User: The target is UPF0235 protein A3I40_04020 from the Parcubacteria group, possibly one domain of it. The site is mostly strands with adjoining loops, and the binder is a 94-residue minibinder.

Target sequence: MKISVKVRTGAREEGVEEIDDNSFLVRVKAEPIDDKANKALLRVLARYFQVTPSVIKIIHGRSSKHKLIDVPLDNGQL

Starting binder: SRRRRYFFRRRRRNRNREDLEDIRAIIRSLIREARNARNPRDRRRIYEIYQDAWNYIEEYDEEADADDDGDDDEEDAITIRLFALLQRLYQYLQ

The predicted pose of the binder on its target:
């Protein structure tokens, strides 16, 4: 499953908000745009989708707050 | 077309939500073209317009984030949906 994500860094609380089908706003506490922010993003998404972080792939926009992400849900949501 | 590319390269200090609606229509039209584009020249043209649109919306979104108002959620929803359309377009250009 491919999802579109906007990441807000430096947030007071972490969470995932579904804006539209397969479109999400994700808040993370980590500071912007480095390995820490991407790592926090994957952790928060993994918890939300109930998968391990290592299976989530950032396909496009790795250095952008707007990312295309692949979440393999065939085992986790069927 | 070149007119779609000119639209995005025309930068304004006055950001306008009506521009975002025009951009949505342009992206949806490009998605229809990309589904059937087999010619490398046409695909390159569409990809260049995609890059211009990405940059325009990202700049709009950065100016909105710098504005410390309190209505960020509505602007986030608009730009998130536009980026979802752009990423759908990107998938056809792979």
């Amino acid at each position: 499953m491919k999802i579109s994500v906007k990441v807000r860094t430096g947030a007071r609380e972490e969470g995932v908000e579904e804006i539209d089908d397969n479109s999400f706003l994700v808040r993370v506490k980590a500071e912007p745009i480095d390995d820490k922010a991407n790592k926090a993003l994957l952790r928060v998404l993994a918890r939300y989708f109930q998968v391990t972080p290592s299976v989530i792939k950032i396909i496009h926009g790795r250095s952008s707050k707007h990312k295309l992400i692949d979440v393999p849900l065939d085992n986790g949501q069927l | 077309s070149r007119r779609r590319r000119y639209f995005f390269r025309r930068r304004r200090r006055n950001r306008n939500r009506e521009d975002l609606e025009d951009i949505r229509a342009i992206i949806r039209s490009l998605i229809r073209e990309a589904r059937n584009a087999r010619n490398p020249r046409d695909r390159r043209r569409i990809y260049e317009i995609y890059q211009d649109a990405w940059n325009y919306i990202e700049e709009y979104d950065e100016e909105a984030d710098a504005d410390d108002d309190g209505d960020d959620d509505e602007e986030d929803a608009i730009t998130i949906r536009l980026f979802a359309l752009l990423q759908r377009l990107y998938q056809y250009l792979q």

How do they meet?

Model: The binder's third and fourth helices lie against the site, pairing acids with the target's Lys6, Arg8 and Lys65 and packing on its Ile19, His60, His66 and Leu68. Every structure and binding outcome here is computed, and none is measured.

User: The first mutant combines D61G, D65E, A77W and F83I. In helix 3, Asp61 bonds with the target's Lys6 and His66, and Asp65 with its Lys65. In helix 4, Ala77 grazes target Ile19 and Phe83 rests on His66. What happens?

Model: Predicted affinity is about the same, so the start remains the running best. The binder shifts: Gly61 loses both bonds and Glu65 merely packs on target Lys65, while Ile83 still meets His66. New contacts from binder Trp54 and Glu58 may compensate.

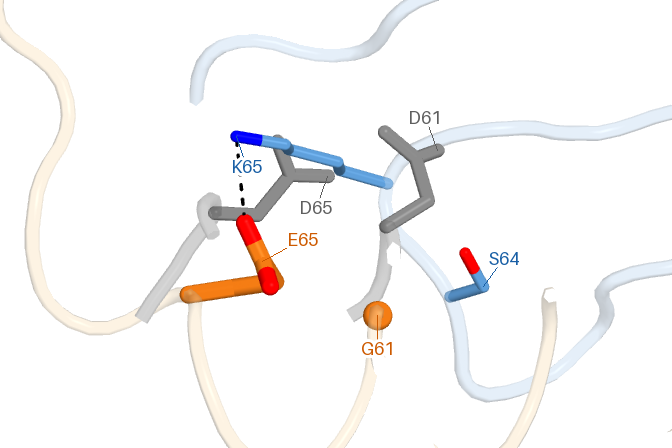
D61G and D65E near target Ser64 and Lys65, with old side chains gray, new ones orange and target residues blue. The close-ups each come from a single predicted structure, whose polar contacts are dashed; the description keeps to bonds found in a majority of the models.

User: What about E62M, I80W, Q87I and Q91D? Glu62 brushes the target's Lys65, Ile80 packs on its Lys6, Ile19 and Ser23, Gln87 on Ser4 and Leu68, and Gln91 on Lys2.

Model: Computed binding hardly moves, and the start stays. Trp80 covers more of the target and Asp91 pairs with its Lys2, but bonds to its Arg8, Asp20 and His66 disappear, perhaps cancelling the gains.

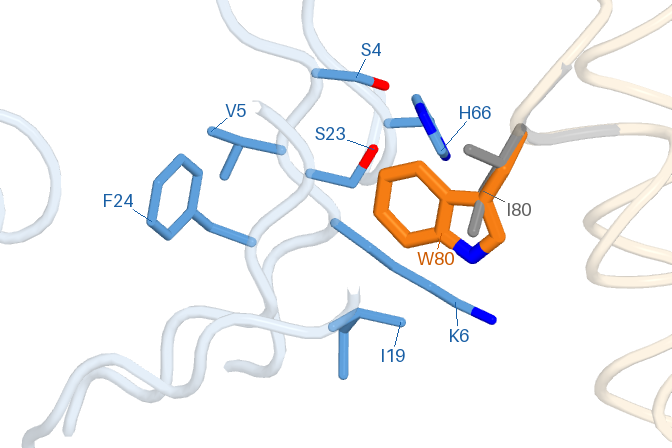
I80W with target Ser4, Lys6, Ile19, Phe24 and His66.

User: And E62L, I80L, F83Y and Y90F? The first three positions touch the target as before, and Tyr90, in helix 4, skims its His60.

Model: Predicted affinity is lower. No reliable binding arrangement emerges, so contacts cannot explain why.

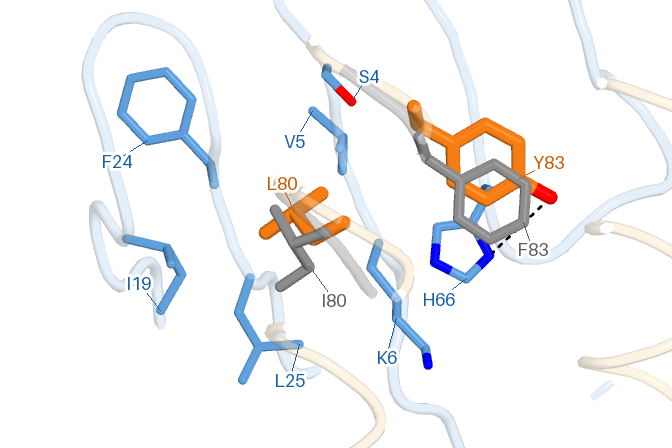
I80L and F83Y near target Lys6, Ile19 and His66.

User: Next are Y50F, D76E, A84G and Y90F. Tyr50, in helix 3, lies on target His60, which Tyr90 grazes. In helix 4, Asp76 pairs with the target's Lys6 and Arg8, and Ala84 brushes its Ser4 and Ser23.

Model: Computed binding goes up sharply, making this the running best. Phe50 and Glu76 keep the old contacts, and Gly84 stays peripheral. Phe90 now packs on the target's Ile59 and Leu68, and binder Trp54 reaches its Lys67 and Leu68. Dropping a hydroxyl may let ring 90 settle on that nonpolar patch, though the four changes share the credit.

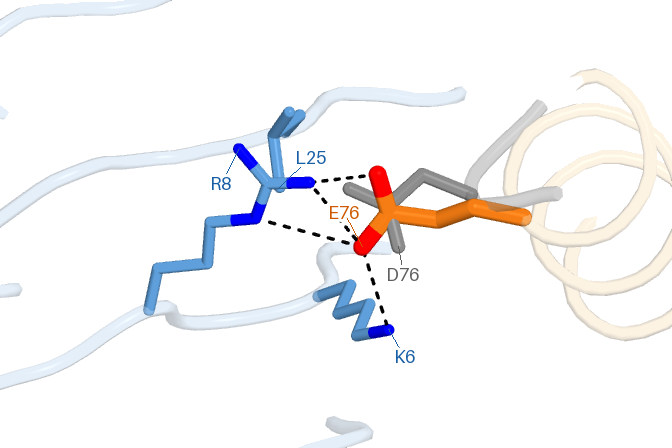
D76E beside target Lys6, Arg8 and Leu25.

User: From there, how do F50T, E58D, D65E and D71T fare? Phe50 covers the target's His60, Glu58 hydrogen-bonds to its Ser64, and Asp65 pairs with Lys6 and Lys65. The binder's loop residue Asp71 has no lasting contact.

Model: They are predicted to diminish binding greatly, and the binder's placement becomes uncertain. Losing the ring and altering the acids' reach could both matter.

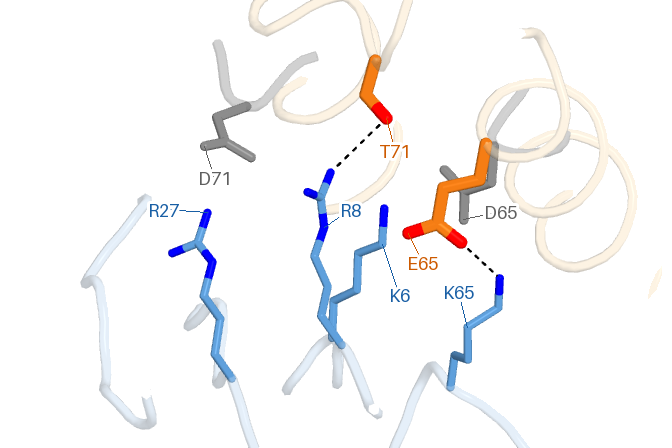
D65E and D71T near target Lys6, Arg8, Arg27 and Lys65.

User: Consider D61W, E62W, D65Q and I80Y. Those three acids now form salt bridges with target Lys6, Lys65 or both, and Ile80 sits on the target's Lys6, Ile19, Ser23 and Leu25.

Model: Predicted affinity is far lower, with no dependable model of the complex. Removing three negative charges opposite lysines is a plausible cause.

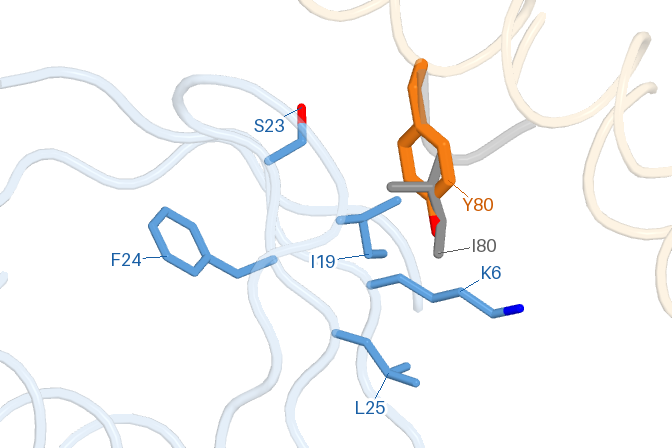
I80Y among target Lys6, Ile19, Ser23 and Leu25.

User: What if I80Y comes with D71W, R81H and Q91Y? Ile80 lies on that same patch and Asp71 is free. Arg81 packs on target Ile19 and pairs with Asp20, while Gln91 touches target Lys2.

Model: Computed binding drops steeply, and the docking is unresolved. Mostly neutral histidine would be a poor partner for the target's aspartate. Bulk at binder position 80 is a less convincing explanation, since tryptophan fits there in an earlier mutant.

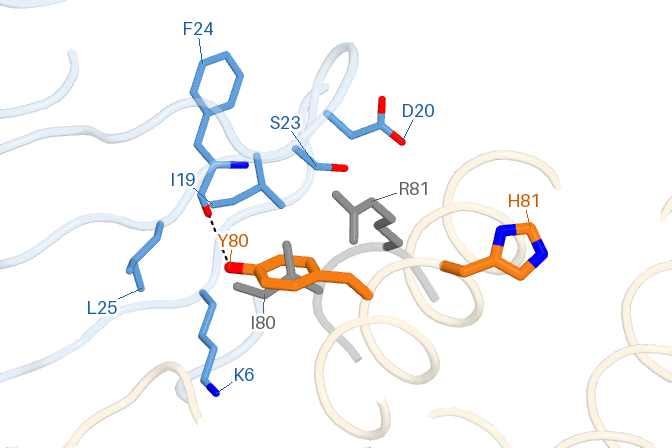
I80Y and R81H near target Ile19, Asp20 and Leu25.

User: Then E58R, E76M, F83N and F90Y? Glu58 bonds to the target's Ser64, Glu76 to its Lys6 and Arg8; Phe83 packs on its His66, Phe90 on Ile59 and Leu68.

Model: This set is computed to be highly unfavorable, leaving no trustworthy geometry. It adds a positive charge and removes two acids facing a basic surface, which probably hurts.

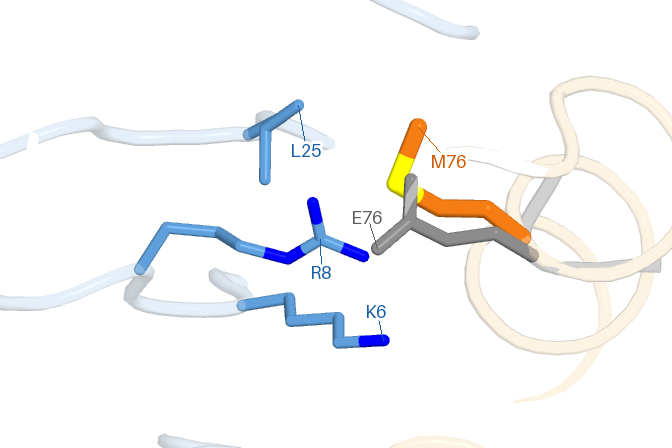
E76M beside target Lys6, Arg8 and Leu25.

User: How about just R81H and F83H, where Arg81 pairs with target Asp20 and Phe83 leans on target His66?

Model: The pair is predicted to diminish binding severely. Without a credible complex, I can only suspect a lost salt bridge and a more polar ring.

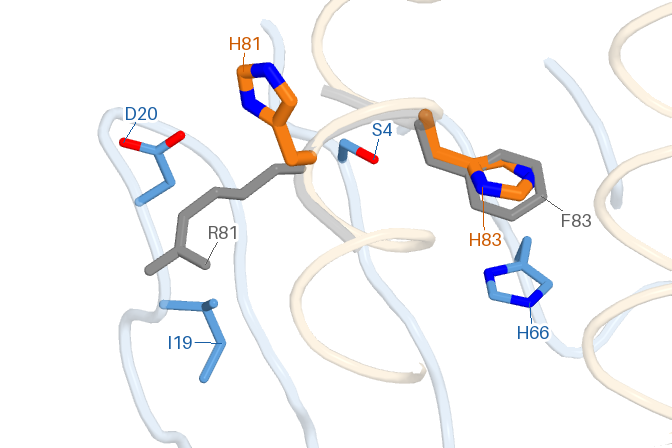
R81H and F83H near target Ile19, Asp20 and His66.

User: Take F50Y, Q51H, D61M and E62I. Phe50 meets target His60, and its neighbor Gln51 has no steady partner. Asp61 holds the target's Lys6 and His66, and Glu62 its Lys65.

Model: Predicted affinity is much lower, and no clear binding mode appears. Greasy side chains cannot replace the two acids' charge pairing, which may be the cost.

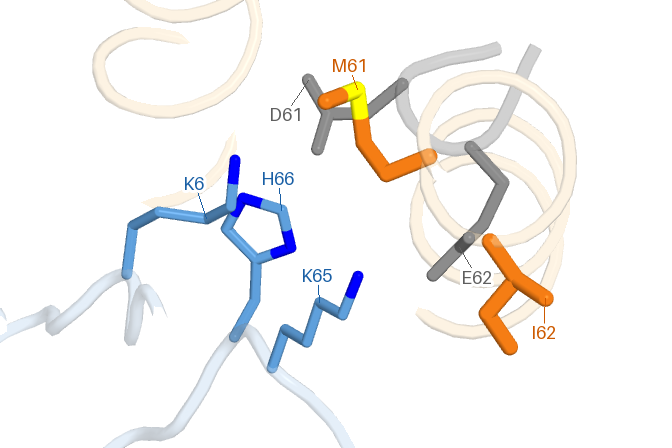
D61M and E62I near target Lys6, Lys65 and His66.

User: And Y47F, D61L, E62D and E76I? Tyr47, in helix 3, grazes target His60; the three acids pair with the target's Lys6, Lys65 and Arg8.

Model: Computed binding goes down a long way, with the binder's position in doubt. Both Asp61 and Glu76 lose the charge that engages target Lys6, a likelier cause than the two conservative changes.

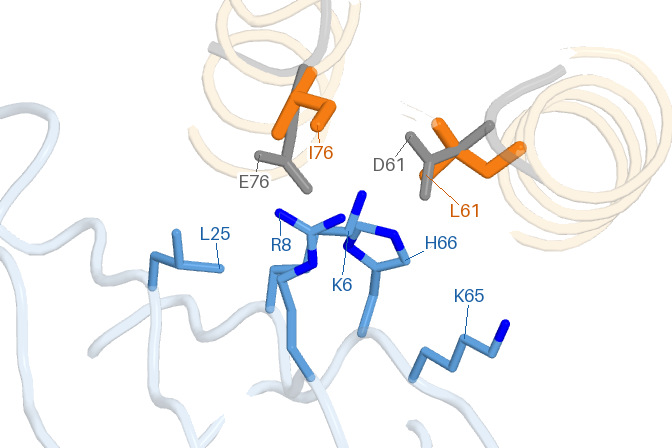
D61L and E76I near target Lys6, Arg8 and His66.

User: What do I80N and F83Q do? Ile80 covers the target's Ile19 and Leu25 patch, and Phe83 its His66.

Model: Predicted affinity falls heavily, and no convincing fit is found. Polar amides probably replace this nonpolar packing poorly.

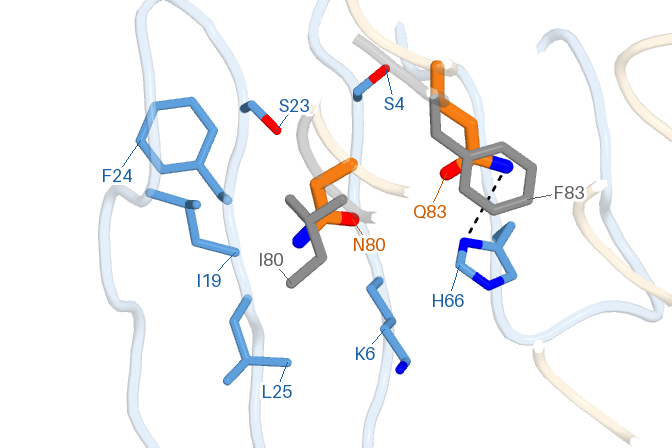
I80N and F83Q near target Ile19, Leu25 and His66.

User: Now E58A, D61S, E62V and Q87G. The acids bond to the target's Ser64, Lys6, His66 and Lys65, while Gln87 packs on its Lys2, Ser4 and Leu68.

Model: These are computed to be strongly unfavorable. Ser61 keeps a hydrogen bond to target His66 but no salt bridge. Ala58, Val62 and Gly87 make little or no contact, and binder Arg81 loses its charge pairing with target Asp20. The losses likely add up.

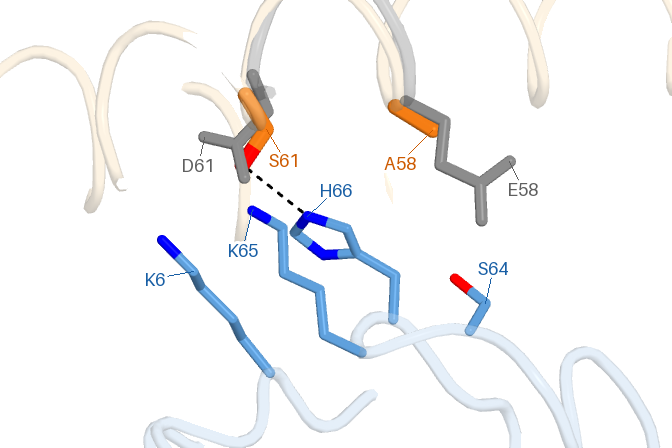
D61S and E58A near target Lys6, Ser64 and His66.

User: How do R81E and Q87S compare? Arg81 pairs with target Asp20, and Gln87 spans target Lys2, Ser4 and Leu68.

Model: Computed binding goes down markedly. Glu81 hardly reaches the target's Asp20, presumably repelled, and Ser87 packs only on its Ile3. Some contacts form elsewhere, but binder Phe50 comes off target His60.

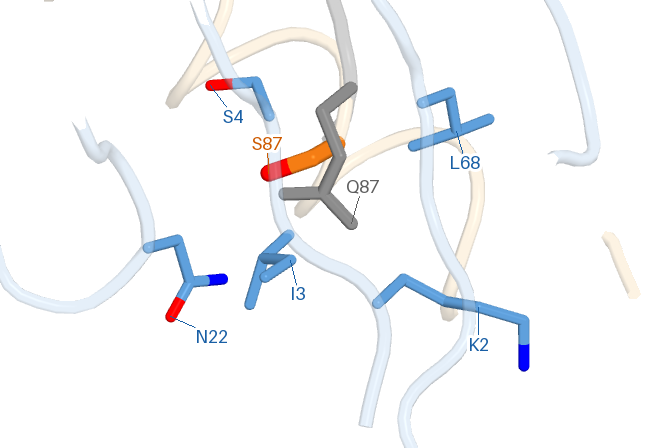
Q87S near target Lys2, Ile3, Ser4 and Leu68.

User: What about W54A with F90Y? Trp54, in helix 3, spans the target's His60, His66, Lys67 and Leu68; Phe90 rests on its Ile59 and Leu68.

Model: Predicted affinity is far lower. Ala54 makes no lasting contact, and Tyr90 trades target Ile59 for His60. Losing the broad indole ring probably dominates, though the hydroxyl may contribute.

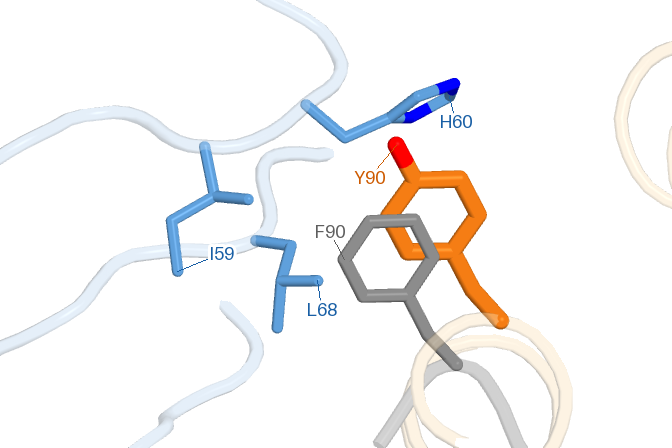
F90Y beside target Ile59, His60 and Leu68.

User: And F50Y, D61I, D71E and G84A? Phe50 packs on target His60, Asp61 bonds to target Lys6 and His66, Asp71 is unengaged, and Gly84 skims target Ser4 and Ser23.

Model: The combination is predicted to diminish binding substantially, with no settled orientation. It undoes two adopted changes and removes an acid, so the cause is ambiguous.

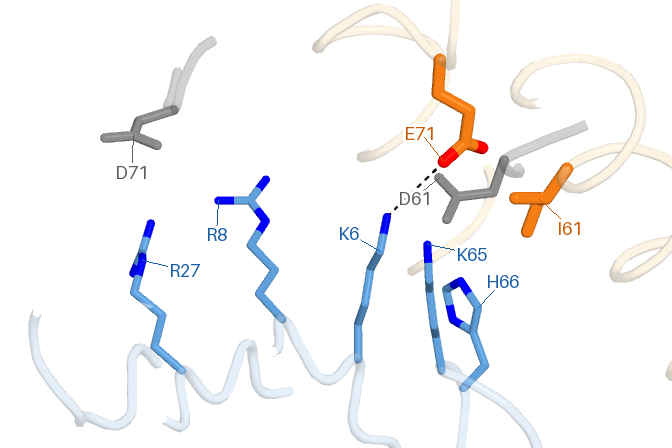
D61I and D71E near target Lys6, Arg8 and His66.

User: What happens with E62D and Q87L? Glu62 pairs with the target's Lys65, and Gln87 lies on its Lys2, Ser4 and Leu68.

Model: They are predicted to boost binding, and this mutant becomes the running best. Asp62 keeps the salt bridge, while Leu87 keeps glutamine's contacts and adds target Ile3. Leucine plausibly suits this partly nonpolar strand surface, though neither change is tested alone.

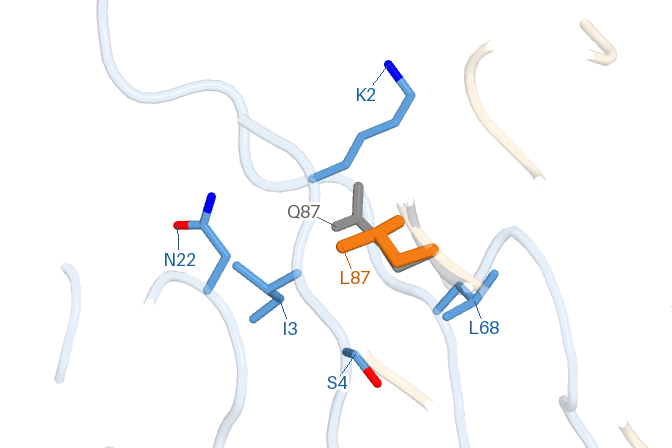
Q87L among target Lys2, Ile3, Ser4 and Leu68.

User: On that design, how do R81S and L87W do? Arg81 pairs with target Asp20, and Leu87 covers target Lys2, Ile3, Ser4 and Leu68.

Model: Computed binding goes down sharply. Trp87 hydrogen-bonds to the backbone of target Lys2 and reaches Ile59 but leaves Ser4, and Ser81 only brushes the target. The missing salt bridge may outweigh anything the larger ring adds.

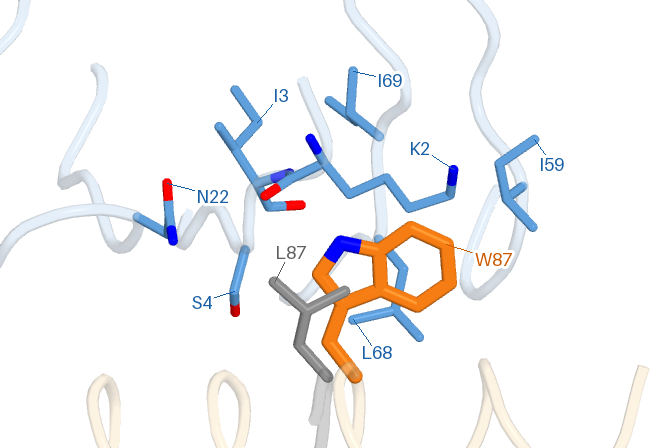
L87W near target Lys2, Ile3, Ile59 and Leu68.

User: Which design is best overall?

Model: The one carrying Y50F, E62D, D76E, A84G, Q87L and Y90F. Its predicted affinity is far higher than the start's, and its interface is confidently modelled.

Final binder: SRRRRYFFRRRRRNRNREDLEDIRAIIRSLIREARNARNPRDRRRIYEIFQDAWNYIEEYDDEADADDDGDDDEEEAITIRLFGLLLRLFQYLQ

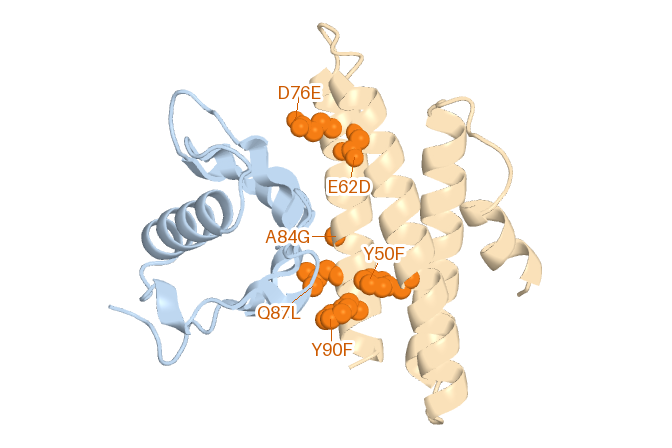
The final complex, with the target pale blue, the binder pale orange and side chains that differ from the start as orange spheres.

User: What does this target want from a binder?

Model: The predictions favor acids at binder positions 61, 62, 65 and 76, facing the target's Lys6, Arg8 and Lys65, along with Glu58 for its Ser64 and Arg81 for its Asp20. They also favor nonpolar packing: binder Phe50, Trp54 and Phe83 around the target's His60 and His66, Ile80 on its Ile19 and Leu25, and Leu87 and Phe90 around its Leu68.

They argue against stripping several acids, replacing Arg81, shrinking Trp54, or making positions 80 and 83 polar. These are inferences from combined changes, and some room remains: one mutant of the starting design loses Asp61 with little change in predicted affinity.